Designing a nanobody against a DUF4429 domain-containing protein

The target is a DUF4429 domain-containing protein, and the sequence used here may be just one domain of it. The binding site lies mainly on beta strands, with adjoining loop and helix residues, and mixes nonpolar side chains with charged ones.

Target sequence: MASATDLFLSGDHEHAKQLVHAALIAQGFEVSLTPTRGFHARRGSQALTVLFGGLAGGKFQITFLIEFMVTEQGLLVARISRNMTGGALKGGAIGAVKTSNAFDETVARLQETLMRDGAFVSRLDHQ

Starting nanobody sequence: QVQLQESGGGLVQPGGSLRLSCAASGTISSKNDMGWYRQAPGKERELVASIAGGSSPLYAESVEGRFTISRDNVKNTLYLQMNSLKPEDTAMYYCRDITSGSWGQGTQVTVSS

Modelled complex:
Amino acid sequence: MASATDLFLSGDHEHAKQLVHAALIAQGFEVSLTPTRGFHARRGSQALTVLFGGLAGGKFQITFLIEFMVTEQGLLVARISRNMTGGALKGGAIGAVKTSNAFDETVARLQETLMRDGAFVSRLDHQ
Amino acid sequence: QVQLQESGGGLVQPGGSLRLSCAASGTISSKNDMGWYRQAPGKERELVASIAGGSSPLYAESVEGRFTISRDNVKNTLYLQMNSLKPEDTAMYYCRDITSGSWGQGTQVTVSS
């Protein structure tokens, strides 16, 4: 269960960033720019809310940070991490597990989309 | 608790070079993610370069090809070699143990003619 994941991307950097943005939108995230031109991705999760039966606050918010970096060779990297200050952990240990599962699912779908568009190179998970 | 102390900042002309050092007061695991951040007046602190244990370095696009991050695990020291400096590189530079969340106190870099 990774705390952050690096996705190595091919092609024109601005086009690749647009693919990441579009993939997050397609998954239902509201996406805003960070001051460093990365993304904040936020969404509610009805599936997680239903799974909990509504008792732990009714609705879960999933918040991720996407930072863009480059390798020494100039390859674009999208680092996706959980925003630990965004309230996603207010459910304690149970909320942390469900946020981790949502993170894994989000990354998997993002990777699949990037592979389909031919922009995916490789992946590195961080603990 | 590990304490981080930066050094090597200063005033330099555009096109010049500086080498920043970050000494740690204790042992830092070779697997810890380490990084350099910078903060210009009126702006938020931004990641400039990071190096994960056993991984290749990553850089902000604005410094790619000009800055090089490295670490010496024996000396518990993180470095940032800054070449071809520009006025927009002017900022307070901070060392961070990203894994632990610890910050250094910062060292000022000023690029001005």
């Amino acid at each position: 269960m990774a705390s952050a994941t690096d996705l190595f991307l091919s092609g024109d950097h601005e086009h690749a960033k647009q693919l990441v943005h579009a993939a997050l939108i397609a998954q239902g995230f509201e996406v805003s720019l960070t001051p460093t031109r990365g993304f904040h991705a936020r969404r509610g999760s009805q599936a997680l809310t239903v799974l909990f039966g509504g008792l732990a606050g009714g609705k879960f918010q999933i918040t991720f940070l996407i930072e863009f970096m480059v390798t020494e060779q100039g390859l674009l990297v999208a680092r996706i991490s959980r925003n630990m200050t965004g309230g996603a952990l207010k459910g304690g240990a149970i909320g942390a597990v469900k946020t981790s599962n949502a993170f894994d699912e989000t990354v998997a779908r993002l990777q699949e989309t990037l592979m389909r568009d031919g922009a995916f190179v490789s992946r590195l998970d961080h603990q | 608790q590990v304490q981080l102390q930066e050094s090597g900042g200063g005033l330099v002309q555009p096109g010049g070079s500086l080498r920043l050092s970050c000494a740690a007061s204790g042992t830092i695991s070779s697997k810890n993610d380490m990084g350099w951040y910078r903060q210009a007046p009126g702006k938020e602190r931004e990641l400039v370069a990071s190096i994960a244990g056993g991984s290749s370095p990553l850089y902000a696009e604005s410094v790619e090809g000009r800055f090089t991050i490295s670490r010496d695990n024996v000396k518990n020291t993180l470095y940032l070699q800054m070449n071809s400096l520009k006025p927009e590189d002017t900022a307070m530079y901070y060392c961070r143990d990203i894994t632990s969340g610890s910050w250094g106190q910062g060292t000022q870099v000023t690029v001005s003619s």

Numbering is sequential along each chain, rather than by an antibody scheme. At the start, the binder's second binding loop, CDR2, places Pro57, Leu58 and Tyr59 along target residues Met69 to Glu72. From the binder's framework, Leu47 rests against target Met69, and Glu61 forms a salt bridge with target Lys17.

Each trial changes the parent sequence, meaning the best binder so far, and is compared with it. All structures and binding effects described here are computed estimates, which only experiments could confirm.

1. Changing Asp33 to Asn in CDR1, with Ser50 to Ala and Leu58 to Gln in CDR2, is predicted to impair binding severely. In the parent, Leu58 lies against target Met69, Thr71 and Val77, while Asp33 and Ser50 only graze the target. Polar glutamine may suit that largely nonpolar patch poorly, but the variant has no reliable bound structure, and the three effects cannot be separated. The starting sequence remains the parent.

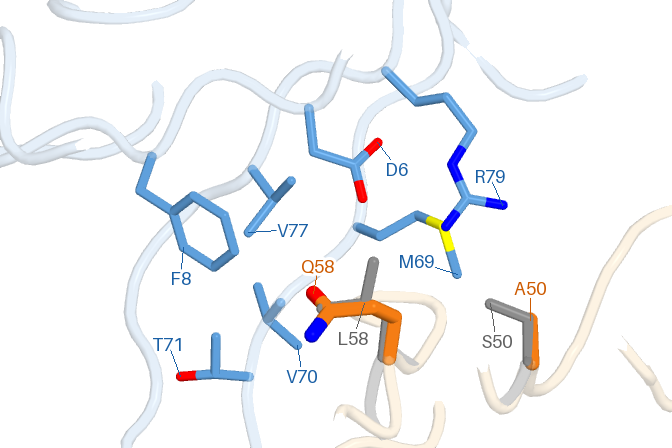
Leu58 to Gln and Ser50 to Ala, with old side chains gray, new ones orange, and target residues, including Met69, Val77 and Arg79, blue. These views use one predicted model apiece and draw its polar contacts as dashes; a bond that most other predictions lack is treated as absent in the text.

2. With Ser50 to Tyr alone, the nanobody is far less likely to bind, by the model. The small serine lightly touches target Met69 and Arg79. There may be too little room for an aromatic ring, although the variant cannot be placed well enough to show a clash. The change is dropped.

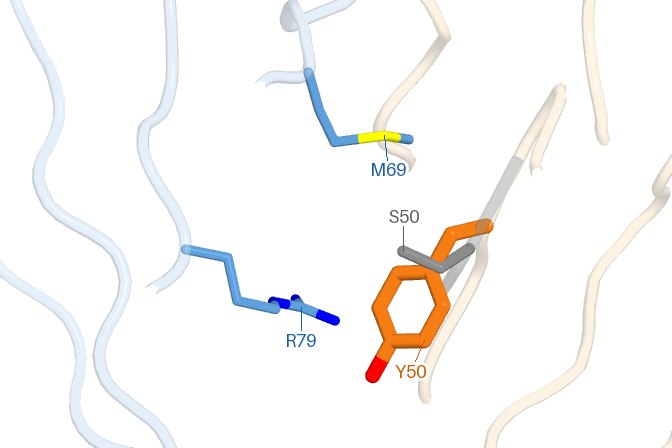
Ser50 to Tyr beside target Met69 and Arg79.

3. Three CDR2 changes, Ser55 to Leu, Leu58 to Val and Tyr59 to Ile, are together predicted to impair binding greatly. The parent's Ser55 brushes target Leu124, while Tyr59 hydrogen-bonds to target Glu72 and, backbone to backbone, to target Val70. Valine shortens the reach of position 58, and isoleucine removes the ring at 59. Either could weaken packing, but no dependable complex emerges to test this, and none of the changes is kept.

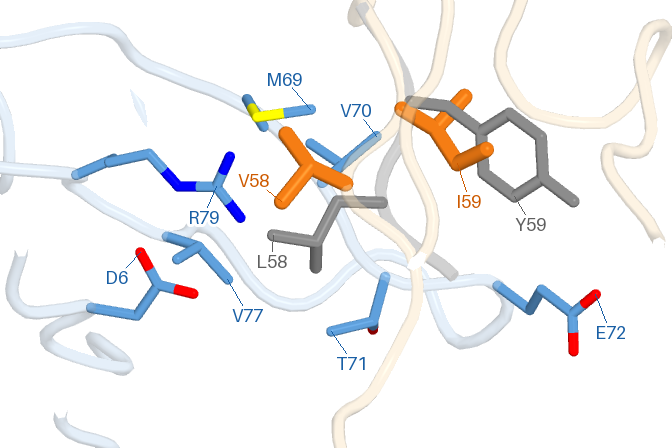
Leu58 to Val and Tyr59 to Ile near target Met69, Val70, Glu72 and Val77.

4. Ser50 to Phe is predicted to impair binding sharply. Serine's light contacts with target Met69 and Arg79 give way to an uncertain placement of the whole binder. Since phenylalanine is tyrosine without the hydroxyl, the bulky ring is the likely problem in both trials. Serine stays.

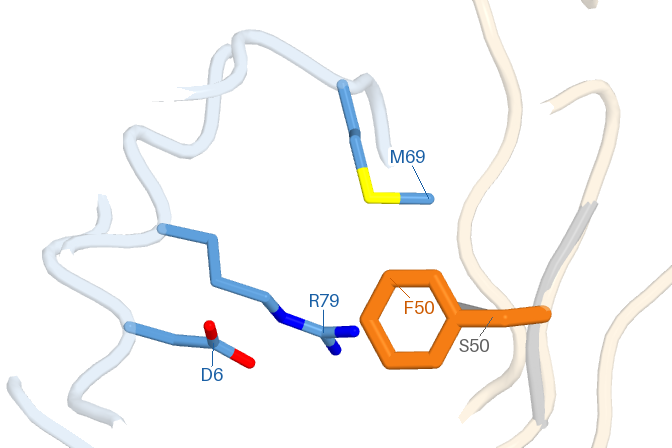
Ser50 to Phe with target Asp6, Met69 and Arg79.

5. Changing Leu58 to Ile leaves the design much less likely to bind, by the model, and is discarded. Leucine's fit against target Met69, Thr71 and Val77 has no reliable counterpart in the variant. Isoleucine has the same size and similar hydrophobicity but branches nearer the backbone, which suggests that this patch selects for shape.

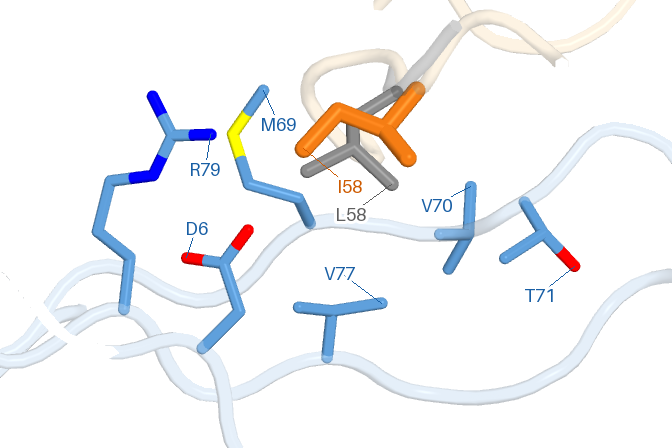
Leu58 to Ile among target Met69, Thr71 and Val77.

6. Pro57 to Thr, in CDR2, is predicted to impair binding. Proline rests against target Glu72, whereas threonine hydrogen-bonds to it. A new hydrogen bond need not be a net gain, because both partners give up bonds to water, and losing proline's rigid ring may also loosen the loop. The parent keeps proline.

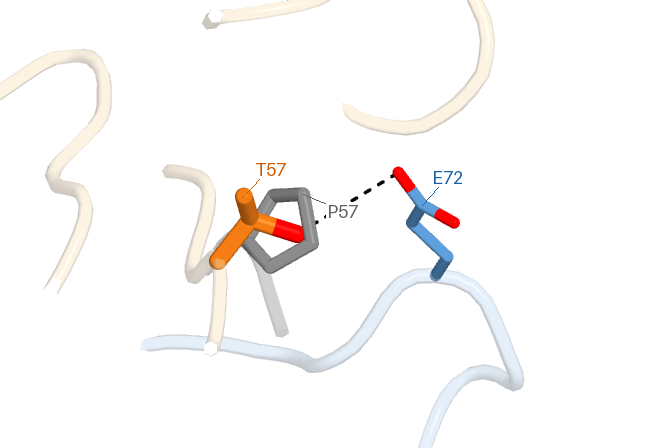
Pro57 to Thr next to target Glu72.

7. After Asp33 to Ala, the binder is far less likely to bind, by the model, so aspartate is retained. It makes only glancing contact with target His126, yet without it no convincing complex forms. That contact does not explain so large an effect; the carboxylate may help through its charge or by shaping CDR1.

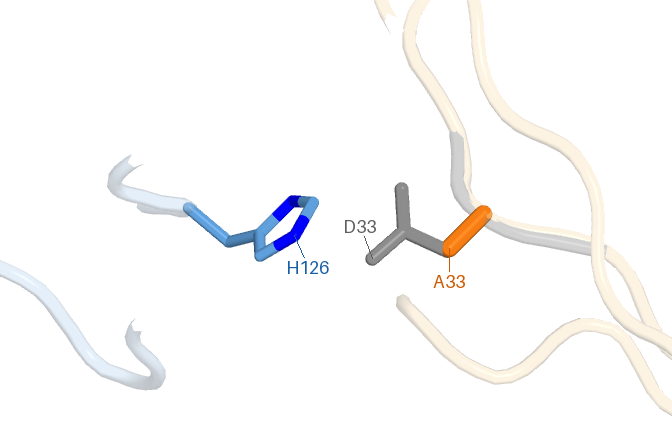
Asp33 to Ala, overlaid on the parent's pose, near target His126.

8. Leu58 to Phe is predicted to impair binding heavily. The variant has no well-defined position on the target, even though the side chain stays hydrophobic. A broad, flat ring probably cannot fit where leucine meets target Met69, Thr71 and Val77. The parent sequence stands.

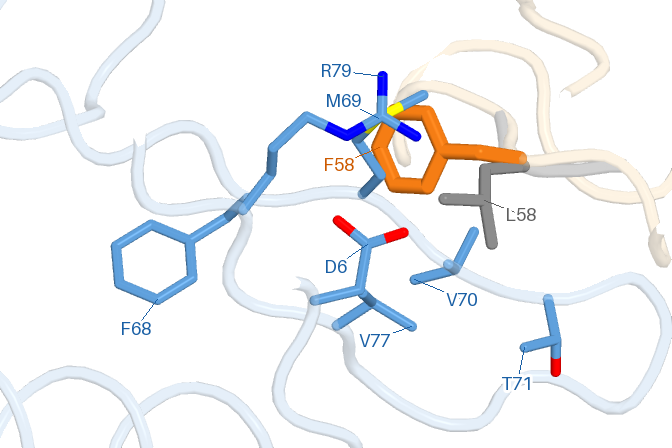
Leu58 to Phe, overlaid on the parent's pose, with target Met69, Thr71 and Val77.

9. Combining Pro57 to Thr and Leu58 to Tyr with Thr99 to Asn in CDR3 makes the design much less likely to bind, by the model. Thr99 has no consistent target contact in the parent, and the variant's contacts cannot be assigned. Trials 6 and 8 cast suspicion on both CDR2 changes, though this trial isolates neither. All three are set aside.

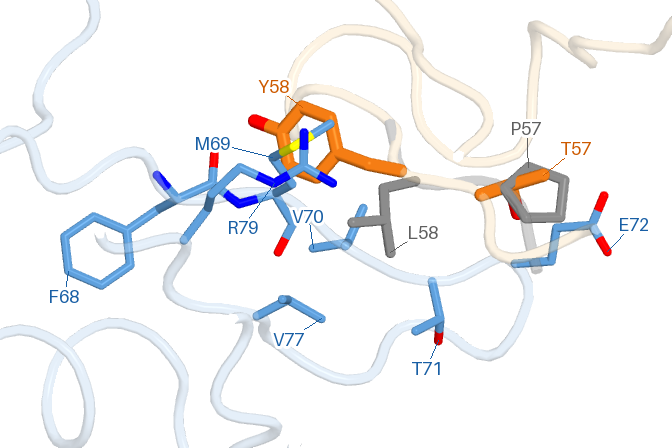
Leu58 to Tyr and Pro57 to Thr near target Met69, Thr71, Glu72 and Val77.

10. Tyr59 to Phe is predicted to improve binding. Removing the hydroxyl ends the hydrogen bond to target Glu72, but the ring still lies against that residue, and the backbone bond to target Val70 survives. The hydroxyl's bond may not have repaid the cost of shedding water. The Phe59 variant becomes the parent sequence.

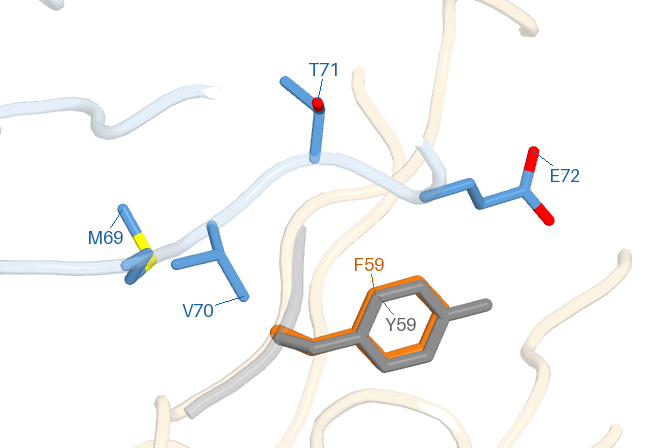
Tyr59 to Phe alongside target Val70 and Glu72.

11. Asp33 to Ser, Ser50 to Glu and Leu58 to Phe are jointly predicted to impair binding severely, and are not kept. In the current parent, Asp33 lies against target His126 and hydrogen-bonds to it; serine holds no lasting contact. Phe58 keeps target Met69 and Thr71 but loses Val77. Glu50 gains a salt bridge with target Arg79, though any benefit is presumably outweighed by the losses.

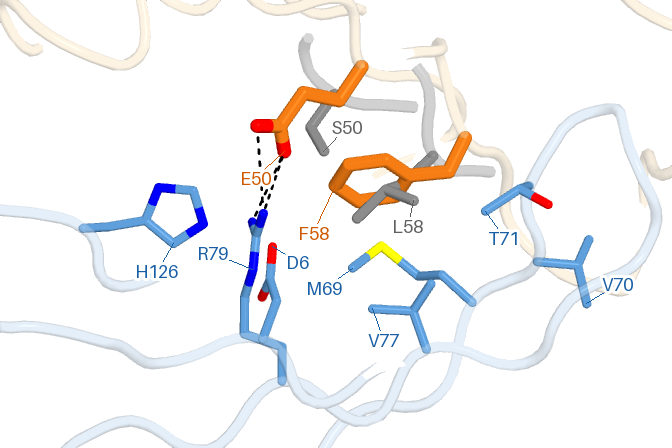
Leu58 to Phe and Ser50 to Glu with target Met69, Thr71, Val77 and Arg79.

12. A variant carrying Ser50 to Trp, Pro57 to Lys and Leu58 to Ser is far less likely to bind, by the model. It yields no trustworthy complex, and each change is a plausible cause: a large ring near target Arg79, loss of proline beside target Glu72, and a small polar residue facing the nonpolar patch. The parent is unchanged.

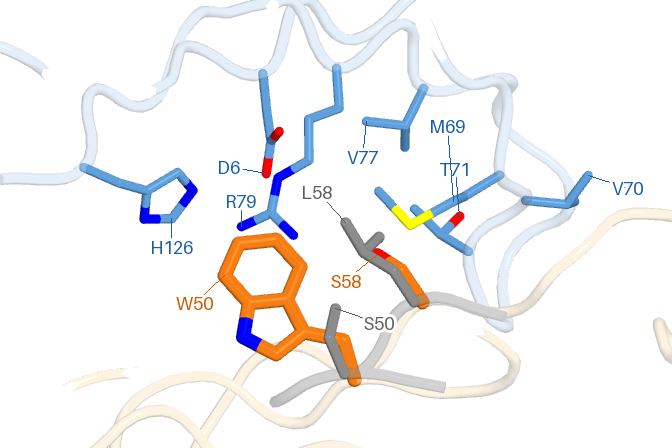
Leu58 to Ser and Ser50 to Trp near target Met69, Val77 and Arg79.

13. Ala52 to Met, in CDR2, is predicted to impair binding. Alanine just reaches target Leu124 and His126, while methionine presses against target Arg79 and His126. The added contact does not itself explain the decline, although covering a charged arginine without supplying a partner could be costly. The parent keeps alanine.

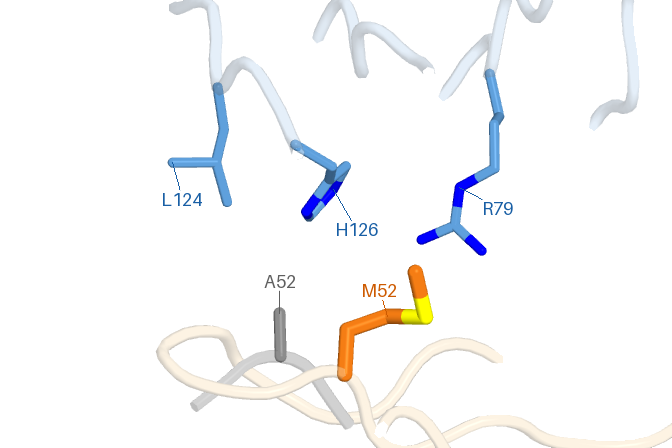
Ala52 to Met among target Arg79, Leu124 and His126.

14. With Ser50 to Asp, the nanobody is more likely to bind, by the model. Serine's faint contacts are replaced by a salt bridge with target Arg79, and binder Glu61 also gains contact with target Phe68. A short acidic side chain seems to complement the arginine without the bulk of the rings tried earlier. Asp50 joins Phe59 in the parent sequence.

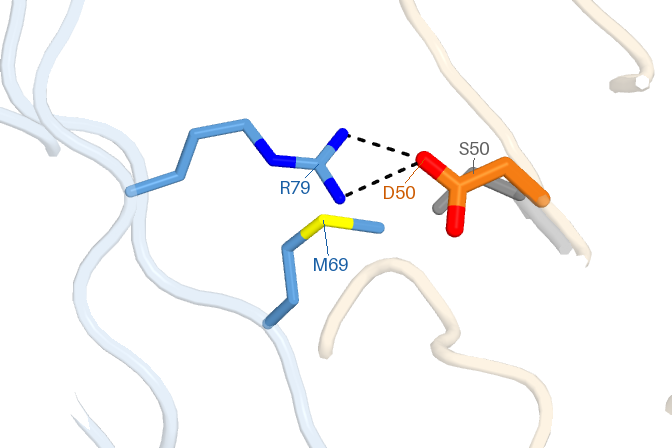
Ser50 to Asp beside target Met69 and Arg79.

15. Ser30 to Lys, in CDR1, is predicted to leave binding about the same. Neither side chain makes a persistent contact with the target, which probably explains why the added length and positive charge matter little. The parent sequence stays as it is.

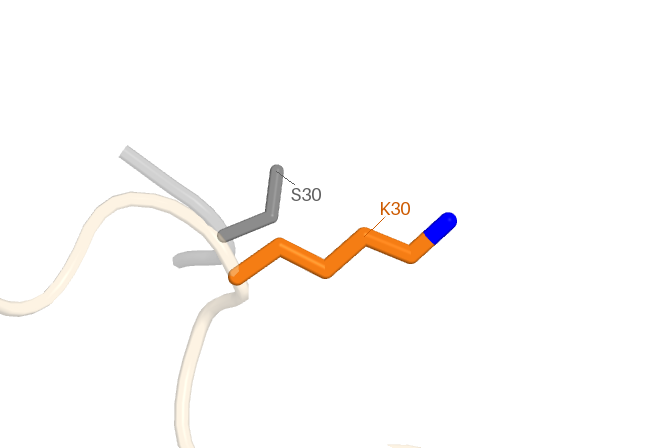
Ser30 to Lys, with no target residue close enough to be drawn.

16. Changing Leu58 to Arg is predicted to impair binding greatly, and leucine is retained. The variant cannot be positioned with confidence. Arginine would bring a long, charged side chain to the patch formed by target Met69, Thr71 and Val77, and nearby target Arg79 might repel it.

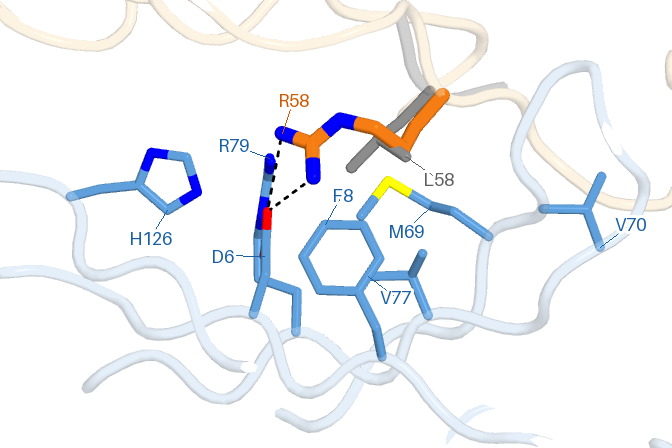
Leu58 to Arg with target Met69, Val77 and Arg79.

17. Ser30 to Lys, together with Ala52 to Met and Gly53 to Asp in CDR2, makes the design more likely to bind, by the model. Lys30 stays clear of the target, Met52 lies against target His126, and Asp53 grazes target Leu124 and His126 where glycine had no stable contact. Binder Pro57 loses its contact with target Glu72. Unlike in trial 13, methionine does not press on target Arg79, perhaps because Asp50 now engages it. No single change can take the credit, and all three enter the parent sequence.

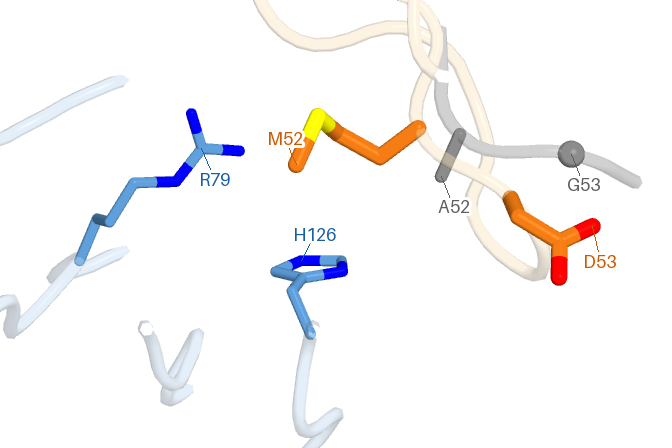
Ala52 to Met and Gly53 to Asp near target Arg79 and His126.

18. Asp50 to Leu, Asp53 to Gly and Ser55 to Leu are together predicted to impair binding sharply, and are rejected. They remove the acid paired with target Arg79 and the side chain that grazes target Leu124 and His126, and enlarge a serine that brushes those two residues and target Phe8. Losing the salt bridge is a plausible cause, but with three changes and no reliable complex, this remains an inference.

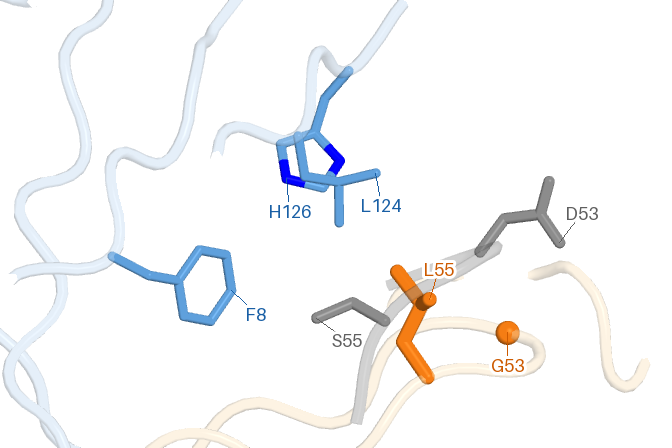
Ser55 to Leu and Asp53 to Gly near target Phe8, Leu124 and His126.

The best design overall comes from trial 17 and carries Ser30 to Lys, Ser50 to Asp, Ala52 to Met, Gly53 to Asp and Tyr59 to Phe. It is far more likely to bind than the starting nanobody, by the model, and its interface is predicted with confidence.

Final sequence: QVQLQESGGGLVQPGGSLRLSCAASGTISKKNDMGWYRQAPGKERELVADIMDGSSPLFAESVEGRFTISRDNVKNTLYLQMNSLKPEDTAMYYCRDITSGSWGQGTQVTVSS

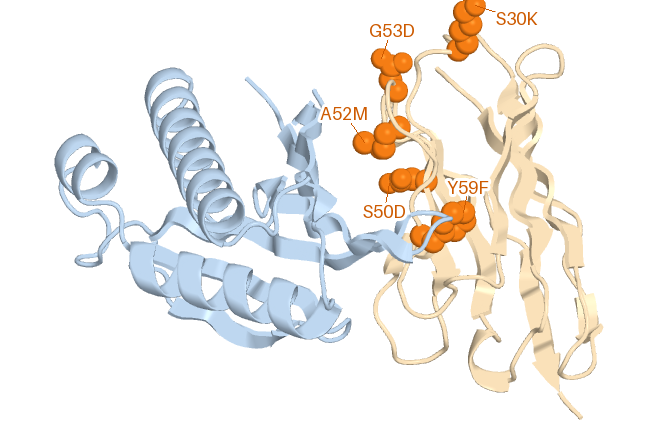
The whole final complex, with the target pale blue, the binder pale orange, and side chains that differ from the start as orange spheres.

Against this target, the predictions favor an interface carried by CDR2 and the neighboring framework. The binder does best with leucine at 58 against target Met69, Thr71 and Val77, phenylalanine at 59 against target Glu72 with its backbone bonded to target Val70, and a short acid at 50 paired with target Arg79. In the framework, Glu46, Leu47 and Glu64 rest against target Thr36, Met69 and Val70 respectively, and Glu61 pairs with target Lys17, although no trial tests these positions. Methionine at 52, against target His126, is favored only in the design that also carries Lys30, Asp50 and Asp53.

The predictions argue against aromatic rings at binder position 50, trimming Asp33 to Ala, and changing Pro57 to Thr. They also disfavor every tested replacement of Leu58, even one as similar as isoleucine.